Scientist: The target is proteasome subunit alpha from the Patescibacteria group: MRVYTHFDNIALAPIRELVASMPRPLNGVVNLSSWHGTTIAAFLVDNGRSIVAVSDGKVSEGQLLYAASLDFPKVIEVDRSTVMLIAGAAGFAVLYSKILKNWVETMERVREERLSARAKVNMLSRILRESLPLAASGFPVVAILATFDKRKGARIFLFTPDGSNVRRKTYAILGSGKVSEASLLDNWRADMSREEGIGYAKKLIRTAAQLDTATGGQIFIKVLDENGVESVDGGRASE

The starting minibinder is: SEEEKQAEKWLEWFERIVIKRFKKKKGKKGKKISKWEQFLNEALFLVLKELKEYFKKEGDDKNVKKADYLKNLLLKM

Computed backbone of the complex, before any changes:
């Protein structure tokens, strides 16, 4: 329908303006795997009825590895049934999260109907695909969507900077802390309680911070279930 | 260094887009910017803040001042 295409074009305009203003991209000179400084993870708990989403708060940019912030939230409520976790180039990651959140709000208002998880996944893939020239120029963004759908239940989707996505059956972990994944997530269990899951989320970030100087700061935790999104105080990575 | 050359290229890119956007806003005096325009300004501000910190660490006062100037233009929009 032309009306829905119009709202898509409005939402994507900021990315298209950025891309149109770029100098011609040269062959990637600096490390294109610039996932330095961030650990984000999402995993099922309560036998698949809930999702725990966690991030650190430290912001670093690829080869510009500075502790720009220790309290930067990377776990963002998109709506009452969707949480987006972001990593990579912080400024553009925030832009993409705001575009998605406001596009969802607009579309649900216009349609007078909730969007499916698949619709939100498809739009995020499109946002990232439209931004591919930015990623190739040194500003990649990776993301995890944690979703709850009454028909489909709790689901987790992992996104790469080219806009590809894959559903994860149990958990996803991304960013510079991924190197510790096997050692940290061996203890993941489907029947973990909400409280056990929150405890493991804190352990994941604290361990990642010990192994990676680019992970640190405040721990941000959100829990998503059929009732919505709850923010939980995670404390700090170096406590 | 190669990292500093790359950061200077990024600063030139963001300079072009910030100045173009600032000139466009002045041509539309009195008009309120859209929510979407505000999101882009906020993203550019964050990226310029990170570039400023990089140049500050490198002792490149000229590019620190340029990054600050561009951040201030964004605040006026």
């Amino acid at each position: 329908m032309r009306v829905y295409t119009h709202f898509d074009n409005i939402a994507l305009a900021p990315i298209r303006e950025l891309v149109a203003s770029m100098p011609r991209p040269l062959n990637g000179v600096v490390n294109l795997s610039s996932w330095h400084g961030t650990t984000i993870a999402a995993f099922l708990v309560d036998n698949g009825r809930s999702i725990v989403a966690v991030s650190d708060g430290k912001v670093s940019e690829g080869q510009l590895l500075y502790a720009a912030s220790l309290d930067f939230p990377k776990v963002i409520e998109v709506d009452r049934s969707t949480v987006m976790l972001i990593a990579g180039a912080a400024g553009f990651a925030v832009l993409y999260s705001k575009i998605l959140k406001n596009w969802v709000e607009t579309m649900e208002r216009v349609r007078e109907e909730r969007l499916s998880a698949r619709a939100k996944v498809n739009m995020l893939s499109r946002i990232l695909r439209e931004s591919l020239p930015l990623a190739a120029s040194g500003f990649p963004v990776v993301a995890i969507l944690a979703t709850f759908d009454k028909r489909k239940g709790a689901r987790i989707f992992l996104f790469t900077p080219d806009g590809s996505n894959v559903r994860r059956k149990t958990y996803a972990i991304l960013g510079s802390g991924k190197v510790s994944e096997a050692s940290l997530l061996d203890n993941w269990r489907a029947d973990m309680s909400r409280e056990e899951g929150i405890g493991y989320a804190k352990k994941l970030i604290r361990t990642a911070a010990q192994l990676d100087t680019a992970t640190g700061g405040q721990i941000f935790i959100k829990v998503l279930d059929e009732n919505g999104v709850e923010s939980v105080d995670g404390g700090r990575a170096s406590e | 260094s190669e990292e500093e050359k790359q950061a200077e290229k990024w600063l030139e890119w963001f300079e072009r887009i910030v100045i173009k956007r600032f000139k466009k806003k002045k041509g539309k005096k009195g008009k309120k910017i859209s929510k979407w325009e505000q999101f882009l300004n906020e993203a550019l501000f964050l990226v310029l803040k990170e570039l400023k910190e990089y140049f500050k660490k490198e002792g490149d006062d000229k590019n620190v001042k340029k990054a600050d100037y561009l951040k201030n233009l964004l605040l006026k929009m």

Colleague: All structures and binding effects here are model predictions, so experiments might show something different.

Scientist: Binder Ile17, in helix 1, touches target Ser21, while binder Leu40, in helix 2, meets target Pro14, Glu17 and Leu18. Is the mutant with p.Ile17Val and p.Leu40Asn a weaker or stronger partner?

Colleague: Far weaker, the prediction suggests. Val17 only grazes the target, and Asn40 hydrogen-bonds to target Pro14's backbone but loses Glu17. A polar amide probably suits this largely nonpolar patch poorly, though either mutation could contribute.

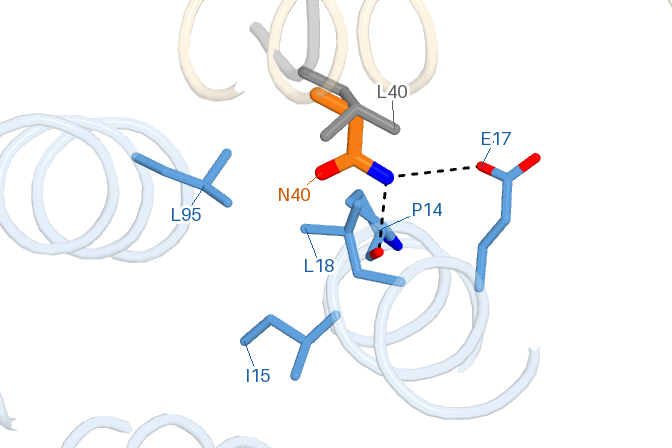
Binder p.Leu40Asn near target Pro14, Glu17 and Leu18, with the old side chain gray, the new orange and target residues blue. Throughout, dashed lines are the polar contacts of just the one model drawn; the text goes by what most predictions agree on, which may be fewer bonds.

Scientist: Binder Glu42 forms a salt bridge with target Lys98, and binder Ala43 rests on target Leu95. Do p.Glu42Lys and p.Ala43Lys raise, lower or preserve binding?

Colleague: They lower predicted binding sharply, leaving no reliable pose. Lys42 may repel the target's lysine, and Lys43 may not fit where alanine did.

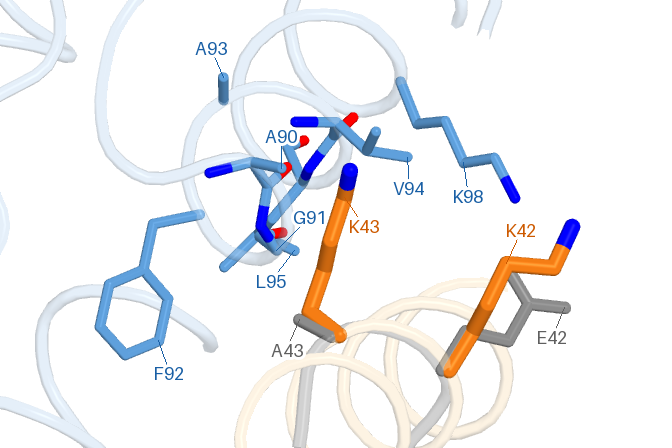
Binder p.Glu42Lys and p.Ala43Lys, overlaid on the earlier pose, near target Leu95 and Lys98.

Scientist: Binder Ile17 touches target Ser21, and binder Leu44 grazes target Leu18. Which way, if any, would p.Ile17Pro with p.Leu44Phe move binding?

Colleague: Downward, in the model. Phe44 settles against target Leu18, but Pro17 holds no lasting contact. The pose shifts, and binder Trp13 and Phe14 lose hydrophobic contacts, perhaps because proline distorts helix 1.

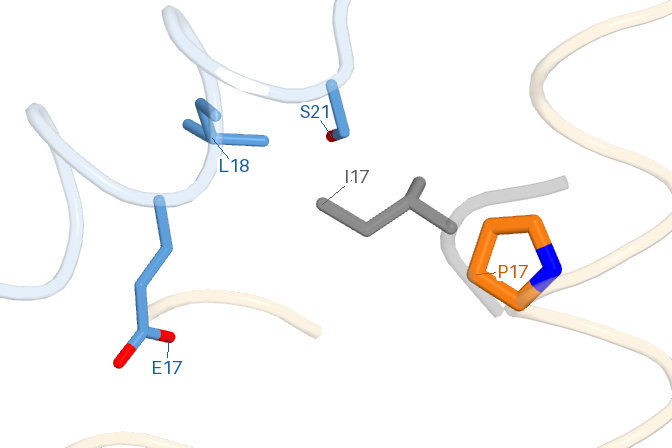
Binder p.Ile17Pro near target Glu17, Leu18 and Ser21.

Scientist: Binder Glu2 brushes target Val29, and binder Glu42 pairs with target Lys98. What's the verdict on p.Glu2Tyr with p.Glu42Ser?

Colleague: Unfavourable, with far weaker predicted binding and no dependable placement. Losing the salt bridge would explain both Glu42 mutants, although neither isolates it.

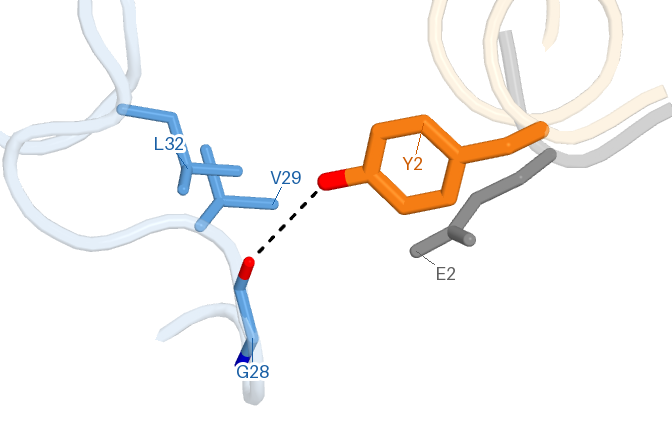
Binder p.Glu2Tyr near target Gly28, Val29 and Leu32.

Scientist: Binder Val47 lies against target Phe92. Does p.Val47Glu, also paired with p.Glu2Tyr, favour or disfavour binding?

Colleague: It disfavours modelled binding. Tyr2 finds no stable contact, while Glu47 hydrogen-bonds to the backbone of target Ala90, Gly91 and Phe92. Those bonds may not repay the cost of stripping water from a charged group.

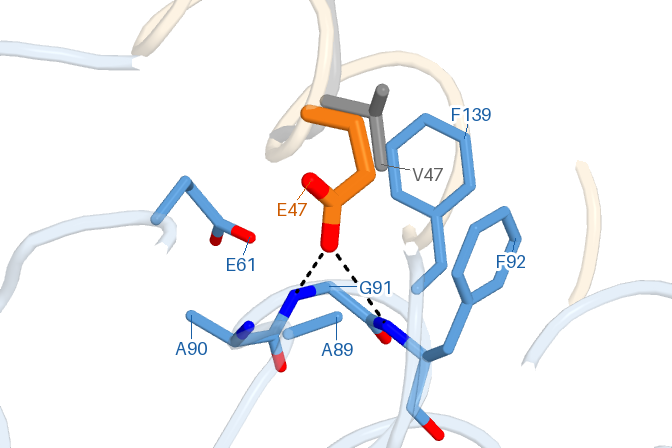
Binder p.Val47Glu near target Ala90, Gly91 and Phe92.

Scientist: Binder Phe39 lies along target Lys98 and Asn102, and binder Tyr54 against target Leu64 and Tyr66. Do p.Phe39Val and p.Tyr54Met make a weaker or stronger partner?

Colleague: Much weaker, by prediction, with no trustworthy pose. Removing two aromatic rings probably costs helix 2 too much packing surface.

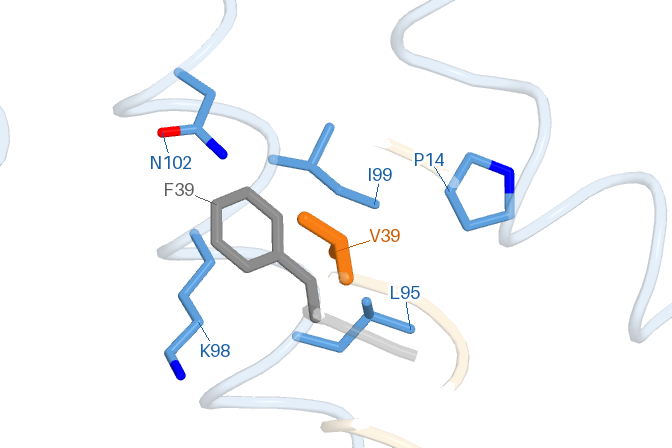
Binder p.Phe39Val near target Lys98 and Asn102.

Scientist: Binder Lys9 skims target Leu26, and binder Ala43 sits on target Leu95. Do p.Lys9Leu and p.Ala43Val raise, lower or preserve binding?

Colleague: They greatly lower computed binding, and the binder's placement becomes uncertain. As with lysine, I suspect valine is too bulky for position 43.

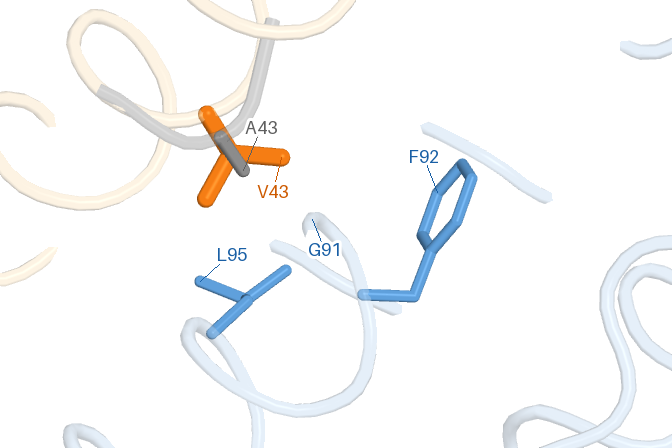
Binder p.Ala43Val near target Gly91, Phe92 and Leu95.

Scientist: Binder Trp36 nestles among target Ile10, Ala11, Pro14, Ile99, Asn102 and Trp103, while binder Tyr54 meets target Leu64 and Tyr66. Where would p.Trp36Tyr with p.Tyr54Phe move binding?

Colleague: Strongly upward, in the prediction, making this the best design so far, and both mutations carry forward. Tyr36 retains most of the packing and adds hydrogen bonds to target Asn102 and the Trp103 backbone. Phe54 contacts target Leu32. A smaller ring bearing a hydroxyl plausibly suits the partly polar pocket at position 36, but the credit belongs to the pair.

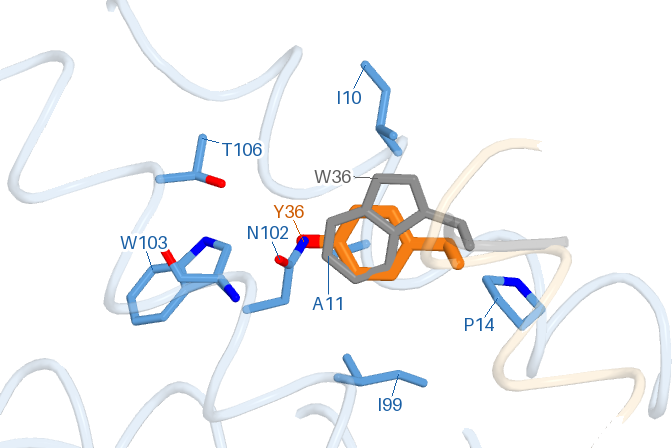
Binder p.Trp36Tyr near target Pro14, Ile99, Asn102 and Trp103.

Scientist: Binder Trp13 hydrogen-bonds to target Ser21 and the Leu18 backbone, amid target Met22, Pro23, Leu134 and Phe139. Binder Lys57 grazes target Glu61, Leu64 and Tyr66. What's the verdict on p.Trp13Tyr with p.Lys57Pro?

Colleague: Unfavourable: expected binding falls far below the best design so far, and no convincing pose emerges. Tyrosine may underfill tryptophan's site, and proline may disrupt helix 2.

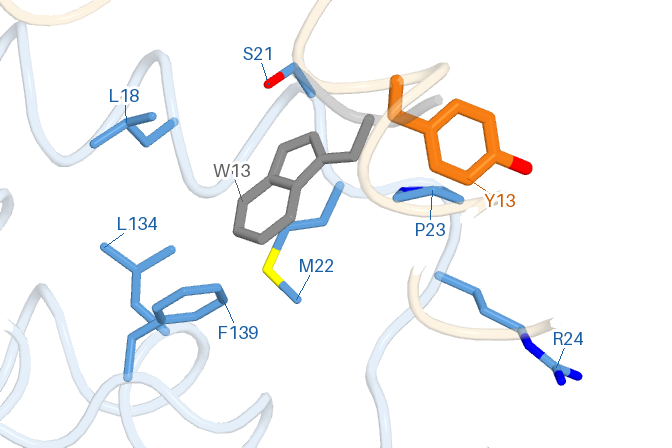
Binder p.Trp13Tyr, overlaid on the earlier pose, near target Ser21, Met22 and Phe139.

Scientist: Binder Lys9 now lacks a steady contact, and binder Glu50 touches target Ser33. Do p.Lys9Tyr and p.Glu50Gln favour or disfavour binding?

Colleague: They favour predicted binding, and both join the best design so far. Tyr9 lies against target Pro23 and Arg24, and Gln50 against target Leu65, Tyr66 and Ala67. The ring offers one loop a broad surface, and a neutral amide probably sits more easily than a charge on the other, largely nonpolar loop. Either could drive the gain.

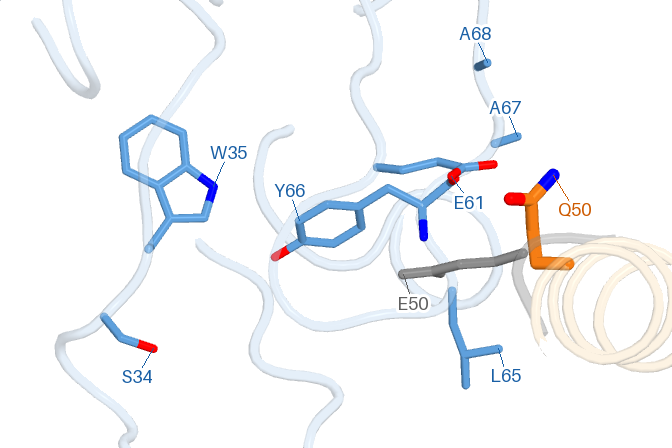
Binder p.Glu50Gln near target Leu65, Tyr66 and Ala67.

Scientist: Binder Phe39 contacts target Lys98 and Asn102, and binder Val47 contacts target Phe92. Is the mutant with p.Phe39Trp and p.Val47Thr weaker or stronger?

Colleague: Weaker, the model suggests. Trp39 keeps the same partners, Thr47 meets target Phe139 instead, and binder Tyr36 loses its bond to target Trp103. The larger ring may nudge its neighbours, or threonine may be too polar for its aromatic surroundings.

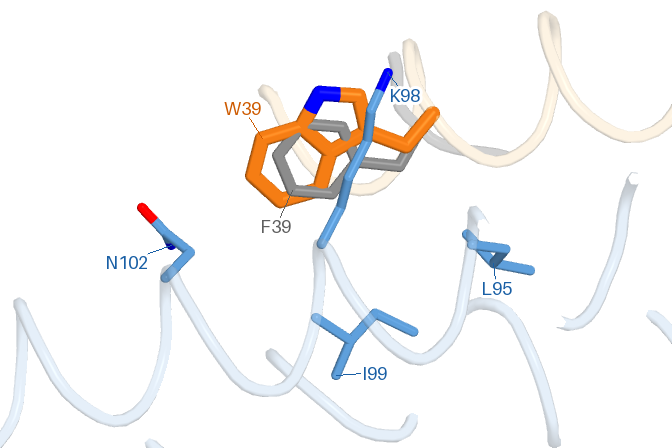
Binder p.Phe39Trp near target Lys98 and Asn102.

Scientist: Binder Gln6 brushes target Val30 and Ser137, and binder Leu40 covers target Pro14 and Leu18. Do p.Gln6Glu and p.Leu40Ile raise, lower or preserve binding?

Colleague: They lower modelled binding. Glu6 skims target Gln63 and Ile40 keeps both partners, so the contacts don't explain the drop. Isoleucine's branching near the backbone might fit less well.

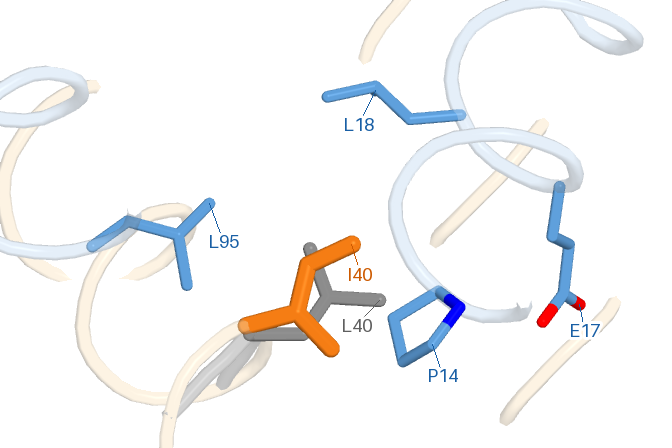
Binder p.Leu40Ile near target Pro14 and Leu18.

Scientist: Binder Ile17 now meets target Glu17, Leu18 and Ser21, and binder Leu51 meets target Leu65. In what direction would p.Ile17Val with p.Leu51Ile move binding?

Colleague: Neither; predicted binding stays about level, and the mutations aren't kept. Val17 retains target Leu18, and Ile51 retains target Leu65. This tolerance of valine points to Asn40 as the likelier problem in the first mutant.

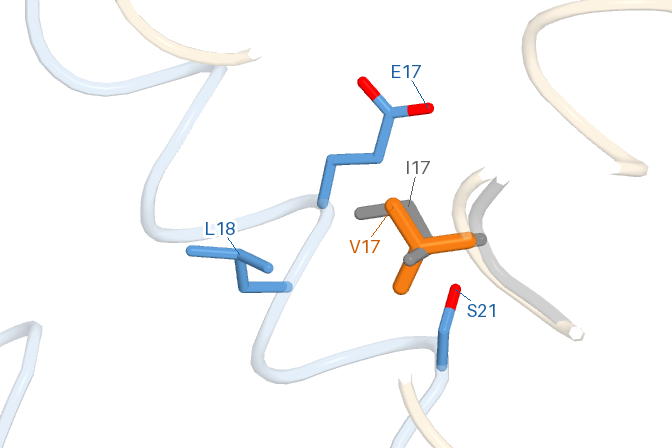
Binder p.Ile17Val near target Glu17, Leu18 and Ser21.

Scientist: Binder Phe39 spans target Lys98 and Asn102, and binder Gln50 spans target Leu65 to Ala67. What's the verdict on p.Phe39Gln with p.Gln50Tyr?

Colleague: Unfavourable, with much weaker computed binding. Gln39 keeps only target Lys98, while Tyr50 trades target Ala67 for Gly62. Losing phenylalanine's flat face is a likely cause, though tyrosine's bulk may contribute.

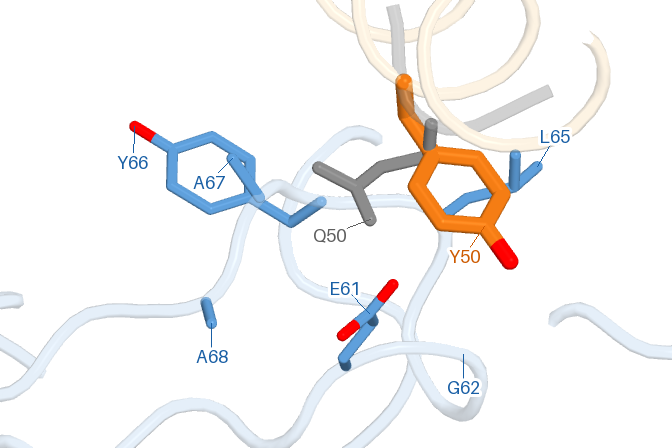
Binder p.Gln50Tyr near target Gly62, Leu65 and Tyr66.

Scientist: Binder Arg16 touches target Ser21 and Pro23 and hydrogen-bonds to the Met22 backbone. Binder Lys57 forms a salt bridge with target Glu61. Do p.Arg16Asn and p.Lys57Arg favour or disfavour binding?

Colleague: Neither appreciably, by prediction, so they aren't retained. Asn16 bonds to target Ser21's backbone, perhaps compensating, while Arg57 merely grazes target Gln63. That salt bridge seems dispensable.

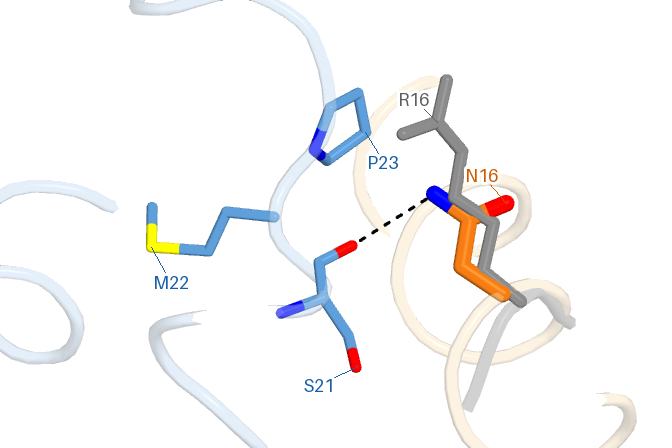
Binder p.Arg16Asn near target Ser21, Met22 and Pro23.

Scientist: Binder Ala43 rests on target Leu95, and binder Gln50 on target Leu65 to Ala67. Do p.Ala43Ser and p.Gln50Leu make a weaker or stronger partner?

Colleague: Apparently neither, in the model, and the best design so far stands. Ser43 keeps target Leu95 and hydrogen-bonds to the Gly91 backbone, while Leu50 holds target Leu65 and Ala67. Serine is probably small enough to fit, unlike valine or lysine.

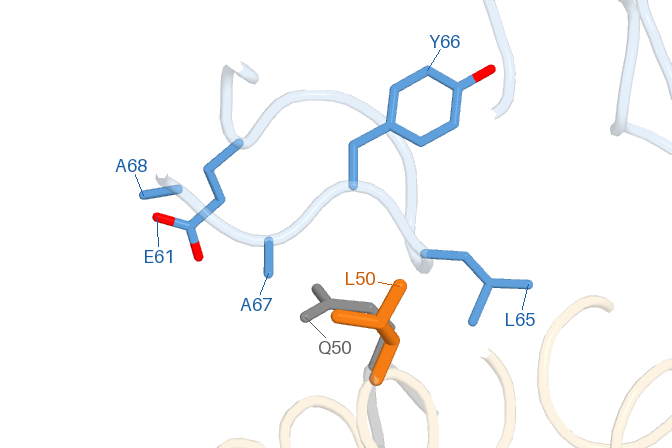
Binder p.Gln50Leu near target Leu65, Tyr66 and Ala67.

Scientist: Binder Phe39 covers target Lys98 and Asn102, and binder Leu40 covers target Pro14 and Leu18. Do p.Phe39Glu and p.Leu40Thr raise, lower or preserve binding?

Colleague: They lower predicted binding steeply. Glu39 keeps only target Lys98, Thr40 only target Pro14, and binder Tyr36 loses its hydrogen bond to target Asn102. A new salt bridge from binder Lys35 to target Glu105 seemingly cannot replace the lost packing.

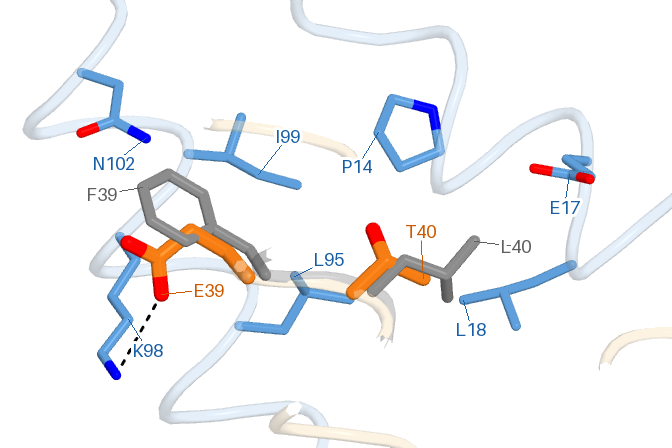
Binder p.Phe39Glu and p.Leu40Thr near target Pro14, Leu18, Lys98 and Asn102.

Scientist: Which design is best overall?

Colleague: The one carrying p.Lys9Tyr, p.Trp36Tyr, p.Glu50Gln and p.Tyr54Phe. It has a confidently modelled interface and is predicted to bind far better than the start: SEEEKQAEYWLEWFERIVIKRFKKKKGKKGKKISKYEQFLNEALFLVLKQLKEFFKKEGDDKNVKKADYLKNLLLKM

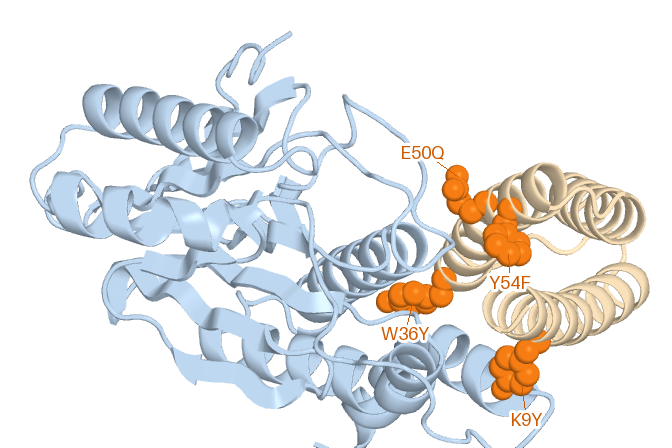
The final complex, with the target pale blue, the binder pale orange and side chains differing from the start as orange spheres.

Scientist: What does this target want from a binder?

Colleague: Mutations come in pairs here, so individual preferences are inferred. On binder helix 1, the predictions favour an aromatic face: Tyr9 against target Pro23 and Arg24, and binder Trp10, Trp13 and Phe14 around target Phe139.

On helix 2, they favour Tyr36 for packing plus hydrogen bonds, Phe39 along target Lys98 and Asn102, Leu40 over target Pro14 and Leu18, and an acid at 42 facing target Lys98. Binder position 43 does best small, 47 nonpolar, and 50 neutral and medium-sized, like glutamine or leucine, with phenylalanine at 54. Binder positions 16, 17, 51 and 57 tolerate some change.

The predictions argue against proline within either helix, bulk at 43, losing the acid at 42, and polar replacements at 39, 40 or 47, even when these bring new hydrogen bonds.